Scientist: The target is a bacterial acyl-CoA thioesterase associated with the Tol-Pal system. Its sequence is MASTDDRNRVTDGDQNSPRESSRGWFEDGEHVLPLRVYYEDTDAAGIVYYANYLKFAERARTEMIRCLGVEHRPLMAGAGVAFAVRSCAAEYLQPARLDDRIVVRTRIDKAGGATLNATQRVFRVDGDDGETELVELKIRLACIDKNQRPARMPADIRKAVAALMAN

The starting minibinder is DETVTFRVKAGDRTVDVRITFDGDTVSVRIDRPADRAMWYKALAAVDLAIRGRPLRRLEIDAYPVAAFPGTSTAPFPPERR

Co-folded model of the target and the binder:
Amino acid sequence: MASTDDRNRVTDGDQNSPRESSRGWFEDGEHVLPLRVYYEDTDAAGIVYYANYLKFAERARTEMIRCLGVEHRPLMAGAGVAFAVRSCAAEYLQPARLDDRIVVRTRIDKAGGATLNATQRVFRVDGDDGETELVELKIRLACIDKNQRPARMPADIRKAVAALMAN
Amino acid sequence: DETVTFRVKAGDRTVDVRITFDGDTVSVRIDRPADRAMWYKALAAVDLAIRGRPLRRLEIDAYPVAAFPGTSTAPFPPERR
């Protein structure tokens, strides 16, 4: 009995949702976004800048929302609302380095009509040895209108978030 | 505690970024960044201020709690969850 190592083909520009790893995917109520640490993310010593983890986390939240409302993205734009960070706390356990393959795991802890609280964890992928946690972030988000006033999340997004949290 | 304030500009707008150092914890106040450009310029100022420091925890407060009634005002716990 022989197993075949089937290498993933390069898939660029394809907007078909099931095969787009760039948007990430859901596992057990958690969104997972794979990233690679690029030179631009790091200082002269090859270590990711402390605040760049917030950039990784924001990209992961953006992709999570796209996954939840891919069919509803025009709805958020049409409603004139966006998410903003109200506050966050980051715990730095170990640095990410140039060329690391990392994942950002996002779990919604609490949701209101205009607010989301999330825990986001950044892991380095260690091949078959699993993952090493590098950074943990607690994020408090609000949905705001163009005047930066609290605004209710679009209904379909609220429903999708609620369904995600029920699992 | 040591506190440093940066004035950050994006276009014709400015915001103060107040950074307080307390051991290996850094606390940042950014008074309602107007847009994403200001948000990331403020974060760049934070990175500059904390470069080279061993840091365990960064806390950022960007919107007054009073702007979102009925939400928790408690600071994030110092321990991981």

Where do they meet?

Colleague: At a target helix carrying Y50 to E58 and a strand running through V85 to Y92. All structures and binding effects here are computed, with no experimental test. Each mutant is compared with the template, the best binder so far.

Scientist: Take R to Y at position 57 and F to Q at 68. Binder R57 forms a salt bridge with target E91, and F68 rests against target R86, A142, I144 and P150.

Colleague: Predicted binding is unchanged. Y57 still touches E91, without the charge pairing, while Q68 has no steady partner. The lost contacts seem dispensable, so the template stays.

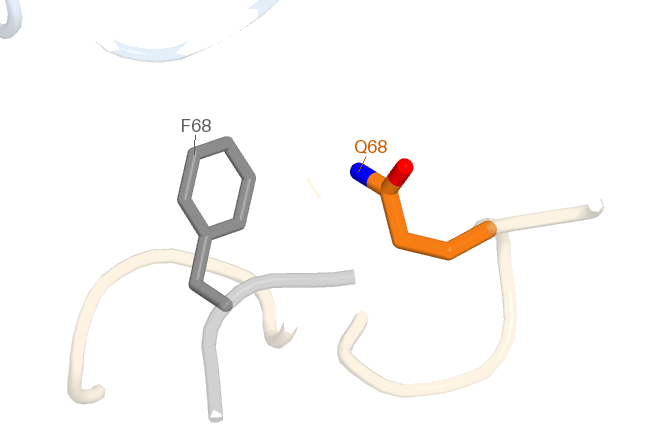
F to Q at position 68, with the old side chain gray and the new orange; target residues, blue in close-ups, are too distant to appear. Each close-up shows one of several predicted models, with close polar atoms joined by dashes; some don't hold up in repeat predictions, and the text doesn't count them.

Scientist: What about A to E at position 62 and R to Q at 81? A62 makes a backbone hydrogen bond with target R86; R81 has no lasting contact.

Colleague: The predicted effect is strongly negative. E62 keeps that bond, but the binder shifts and its Y63 loses target A84 and R86. A larger, charged side chain may disturb this loop, though neither mutation is isolated.

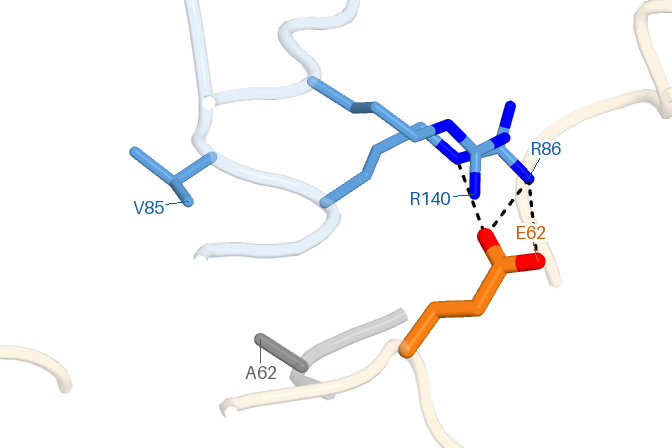
A to E at position 62, beside target V85, R86 and R140.

Scientist: And F to V at position 68, in that patch by target P150, with R to Y at the unengaged position 80?

Colleague: Predicted binding holds level. V68 loses the patch, while in a shifted pose Y80 reaches target A114, T115, A142 and P150. One ring may stand in for another.

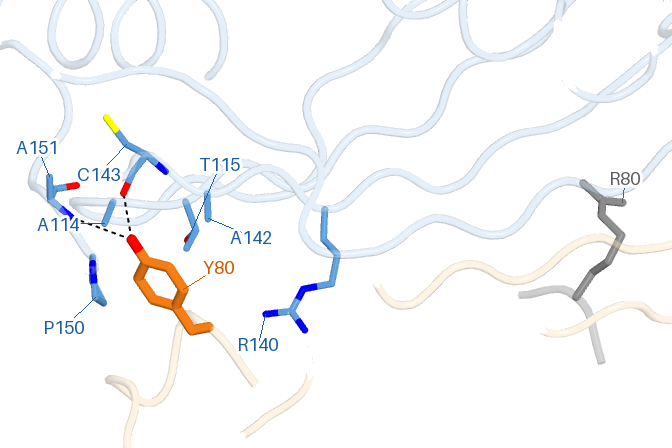
R to Y at position 80, near target A114, T115, A142 and P150.

Scientist: Consider W to F at position 39 and I to G at 60. W39 lies against target L54 and V85, and I60 pairs its backbone with target C88.

Colleague: This mutant is predicted to bind far more weakly. No reliable pose emerges, so new contacts are unknown. A smaller ring could leave a hydrophobic gap, and flexible glycine could loosen the binder's strand.

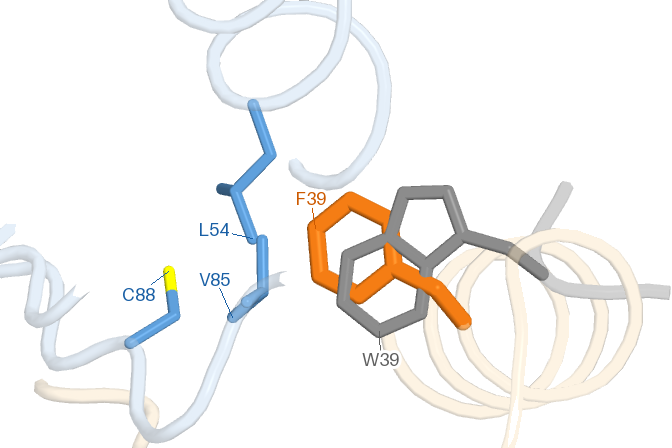
W to F at position 39, with target L54, V85 and C88.

Scientist: How about P to I at position 54 and R to I at 56? P54 grazes target Y50, and R56 bonds to target Y92 through the backbone.

Colleague: It underperforms badly in silico. Both contacts survive, but the pose moves and binder L55 comes away from Y92. Perhaps the loop's shape changes.

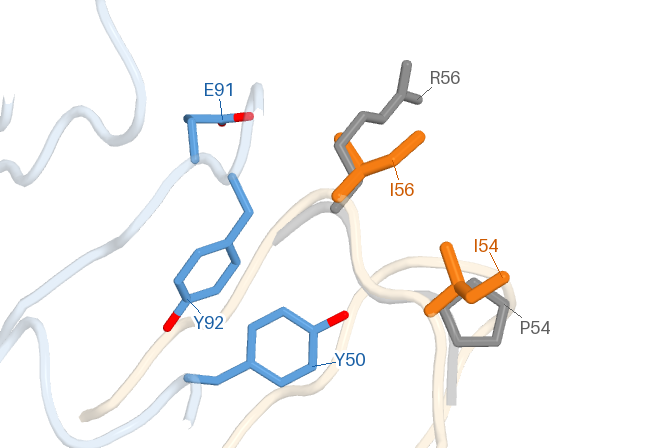
P to I at position 54 and R to I at 56, near target Y50, E91 and Y92.

Scientist: Suppose that backbone partner of target Y92 changes differently: R to Y at position 56, plus A to L at 67, which skims target P150.

Colleague: Predicted binding is sharply reduced. Y56 keeps the backbone bond and L67 brushes target Q148 and P150, but the binder shifts and L55 loses its hydrogen bond to target Y50. Both R56 replacements accompany disruption next door, suggesting arginine supports this loop, though each has a second mutation.

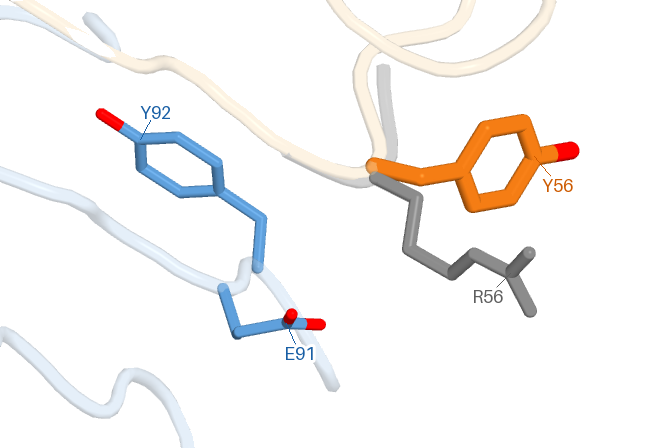
R to Y at position 56, beside target E91 and Y92.

Scientist: Next is R to N at position 57, the partner of target E91, with F to L at 76. F76 covers target S87 to A89, K138 and R140.

Colleague: The predicted effect is neutral. The pose shifts, N57 only grazes the target strand, and L76 disengages. Neither the salt bridge nor the ring appears essential.

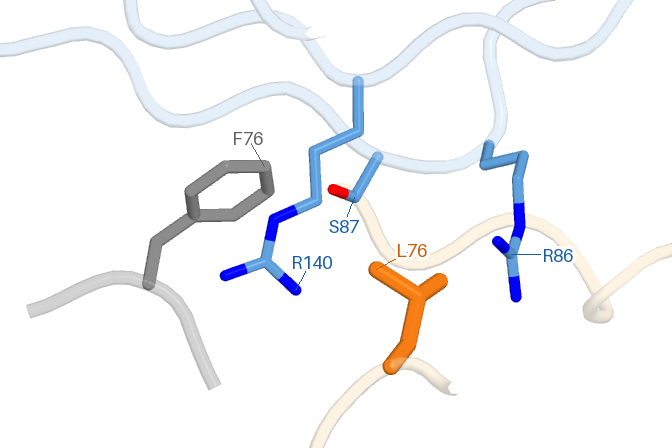
F to L at position 76, near target R86, S87 and R140.

Scientist: What of L to I at position 55 and F to G at 76? L55 touches target Y50 and Y92, and F76 lies along the target strand.

Colleague: It outperforms the template in silico and replaces it. I55 keeps both tyrosines and the backbone bond to Y50; G76 has no steady contact. The contacts don't explain the gain, and neither mutation can take sole credit.

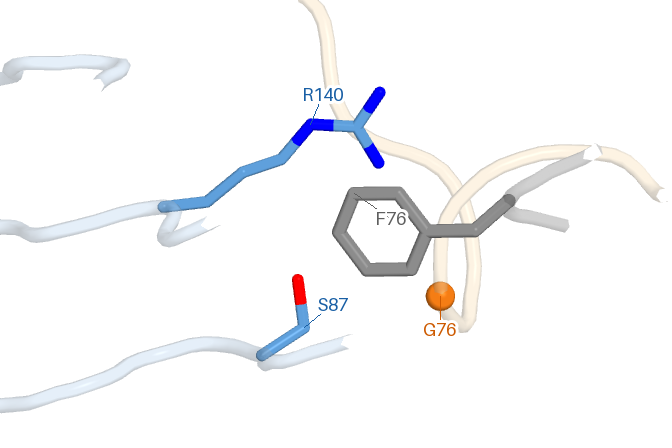
F to G at position 76, near target S87 and R140.

Scientist: From there, take I to F at position 55, by those tyrosines, and L to N at 58. L58 touches target Y92 and pairs its backbone with target A90.

Colleague: Predicted binding is greatly reduced. The binder sits differently, with both positions disengaged. The ring may be too bulky, or asparagine too polar, for this hydrophobic spot.

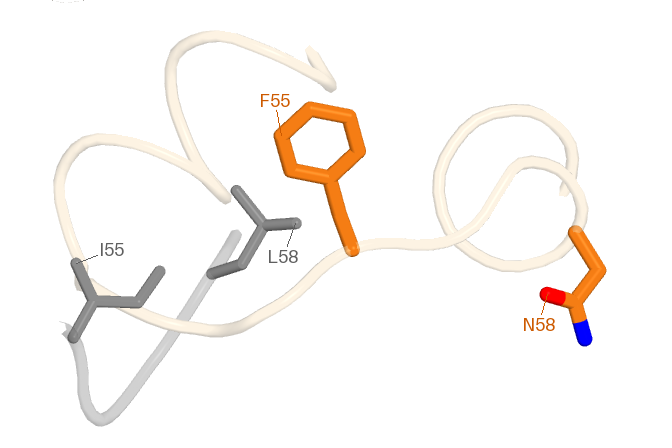
I to F at position 55 and L to N at 58, with no target residue close enough to draw.

Scientist: And Y to W at position 40 with A to V at 74? Y40 lies against target K55 and hydrogen-bonds to target E58; A74 has no stable partner.

Colleague: Predicted binding stays about the same. W40 loses the hydrogen bond but adds target L54, possibly an even trade. V74 just brushes target N117.

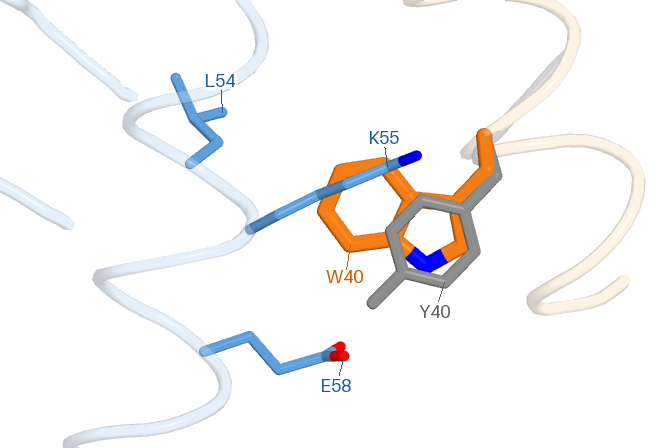
Y to W at position 40, with target L54, K55 and E58.

Scientist: What about S to I at position 72 and R to Q at 80? Neither residue holds the target.

Colleague: The predicted effect is negligible. Their replacements also stay unengaged, which probably explains it.

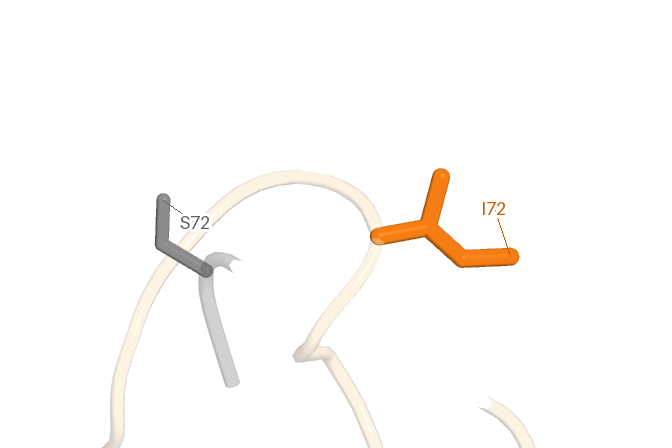
S to I at position 72, with no target residue nearby.

Scientist: Then P to Y at position 33, which grazes target Q148, and S to F at the unengaged position 72?

Colleague: Predicted binding is unchanged. Y33 hydrogen-bonds to the backbone of target V85 and F72 skims target R86, but binder Y63 loses its backbone bond to R86 and its contact with target A84. These may cancel.

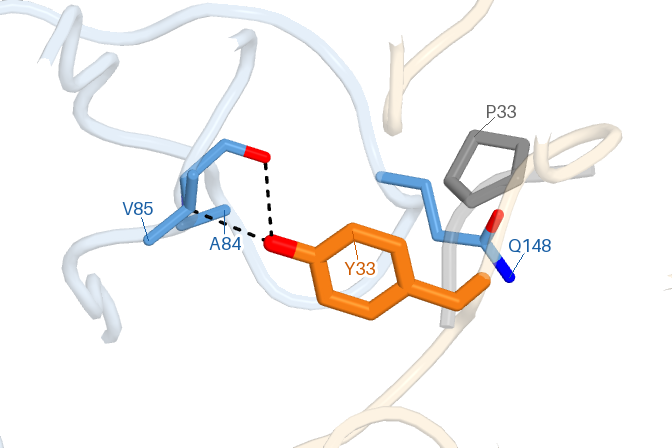
P to Y at position 33, near target A84, V85 and Q148.

Scientist: Take L to A at position 58, against target A90 and Y92, with S to A at 72, off the interface.

Colleague: This is predicted to bind much more weakly. The pose changes, and neither alanine holds the target. Since position 72 tolerates other mutations, L58 is the likelier cause. Alanine and asparagine both lack its hydrophobic bulk.

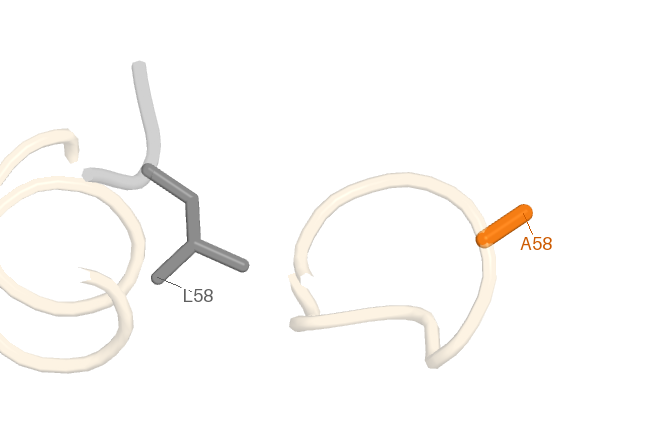
L to A at position 58, with no target residue close enough to draw.

Scientist: How about L to A at position 43 and D to N at 47? L43 touches target A51 and L54. D47 meets target Y49 and bonds to the backbone of Y50 and A51.

Colleague: It is predicted to bind more tightly and becomes the template. A43 adds target K55, while N47 trades the Y50 bond for one to target N52. As the pose shifts, binder A34 and W39 gain hydrogen bonds to the backbone of target V85 and L54, respectively. Alanine may let the helices settle closer, and asparagine can both donate and accept hydrogen bonds, but their contributions aren't separated.

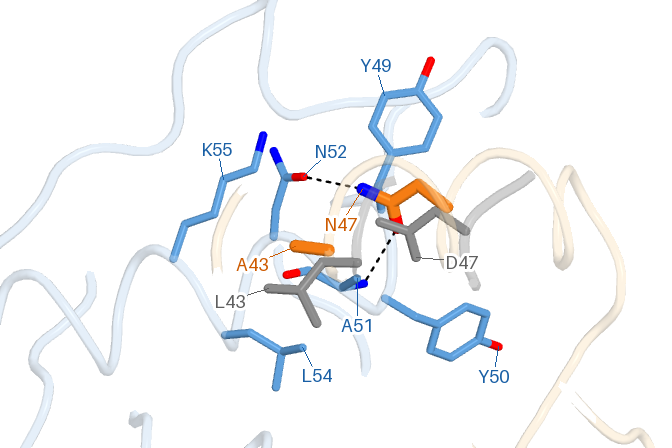
L to A at position 43 and D to N at 47, with target Y49 to N52, L54 and K55.

Scientist: Now F to Y at position 68 and R to E at 81? F68 touches target R86, A142 and P150; R81 has no steady partner.

Colleague: Predicted binding is level. Neither new residue engages, again suggesting the F68 patch is optional.

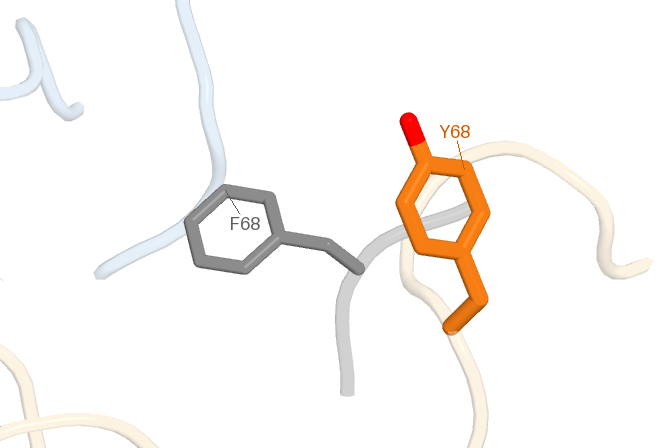
F to Y at position 68, with no target residue nearby.

Scientist: And W to Y at position 39 with I to V at 60? W39 touches target L54, E58, V85 and C88, and bonds to L54's backbone. I60 touches L54 and pairs with C88.

Colleague: Predicted binding is reduced. Y39 loses C88 and the hydrogen bond, V60 loses L54, and the shifted binder gives up its A34 bond to target V85. Both mutants that shrink this pair fare worse, so its bulk probably matters.

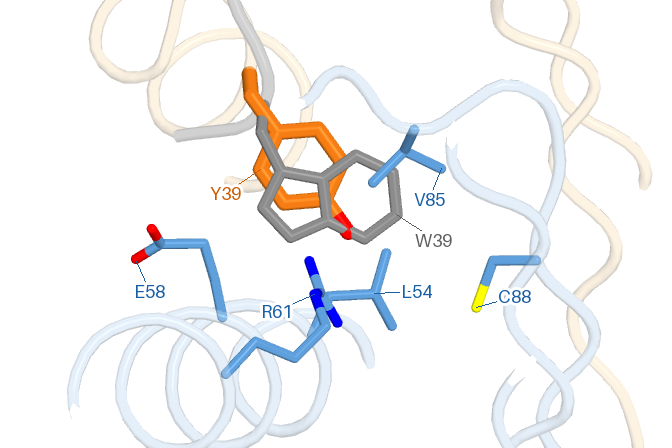
W to Y at position 39, with target L54, E58, R61, V85 and C88.

Scientist: Which design is best overall?

Colleague: The one carrying I55, G76, A43 and N47, with a confidently modeled interface and improved predicted binding over the start: DETVTFRVKAGDRTVDVRITFDGDTVSVRIDRPADRAMWYKAAAAVNLAIRGRPIRRLEIDAYPVAAFPGTSTAPGPPERR

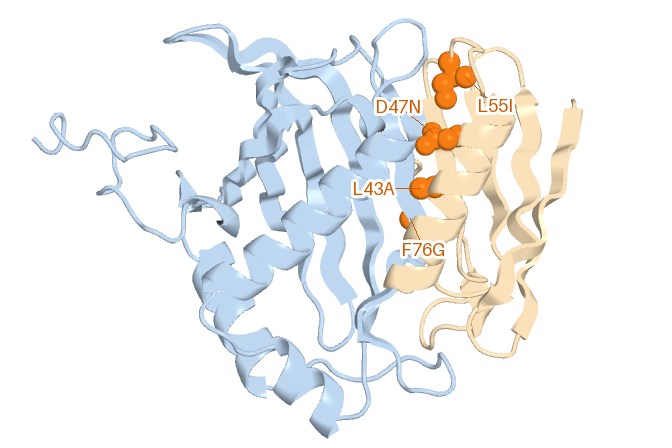
The final complex, with the target pale blue, the binder pale orange and side chains that differ from the start as orange spheres.

Scientist: So what does this target want?

Colleague: The predictions favor a binder strand paired with target R86 to Y92, backed by hydrophobic side chains: I55 by target Y50 and Y92, L58 by Y92, and W39 and I60 around target L54. On the binder's helix, they favor an aromatic at 40, and small A43 together with neutral, polar N47. Binder positions 57, 68, 72, 76 and 80 look tolerant. The predictions argue against shrinking L58 or the W39 and I60 pair and, less certainly, against replacing R56 or putting glutamate at 62.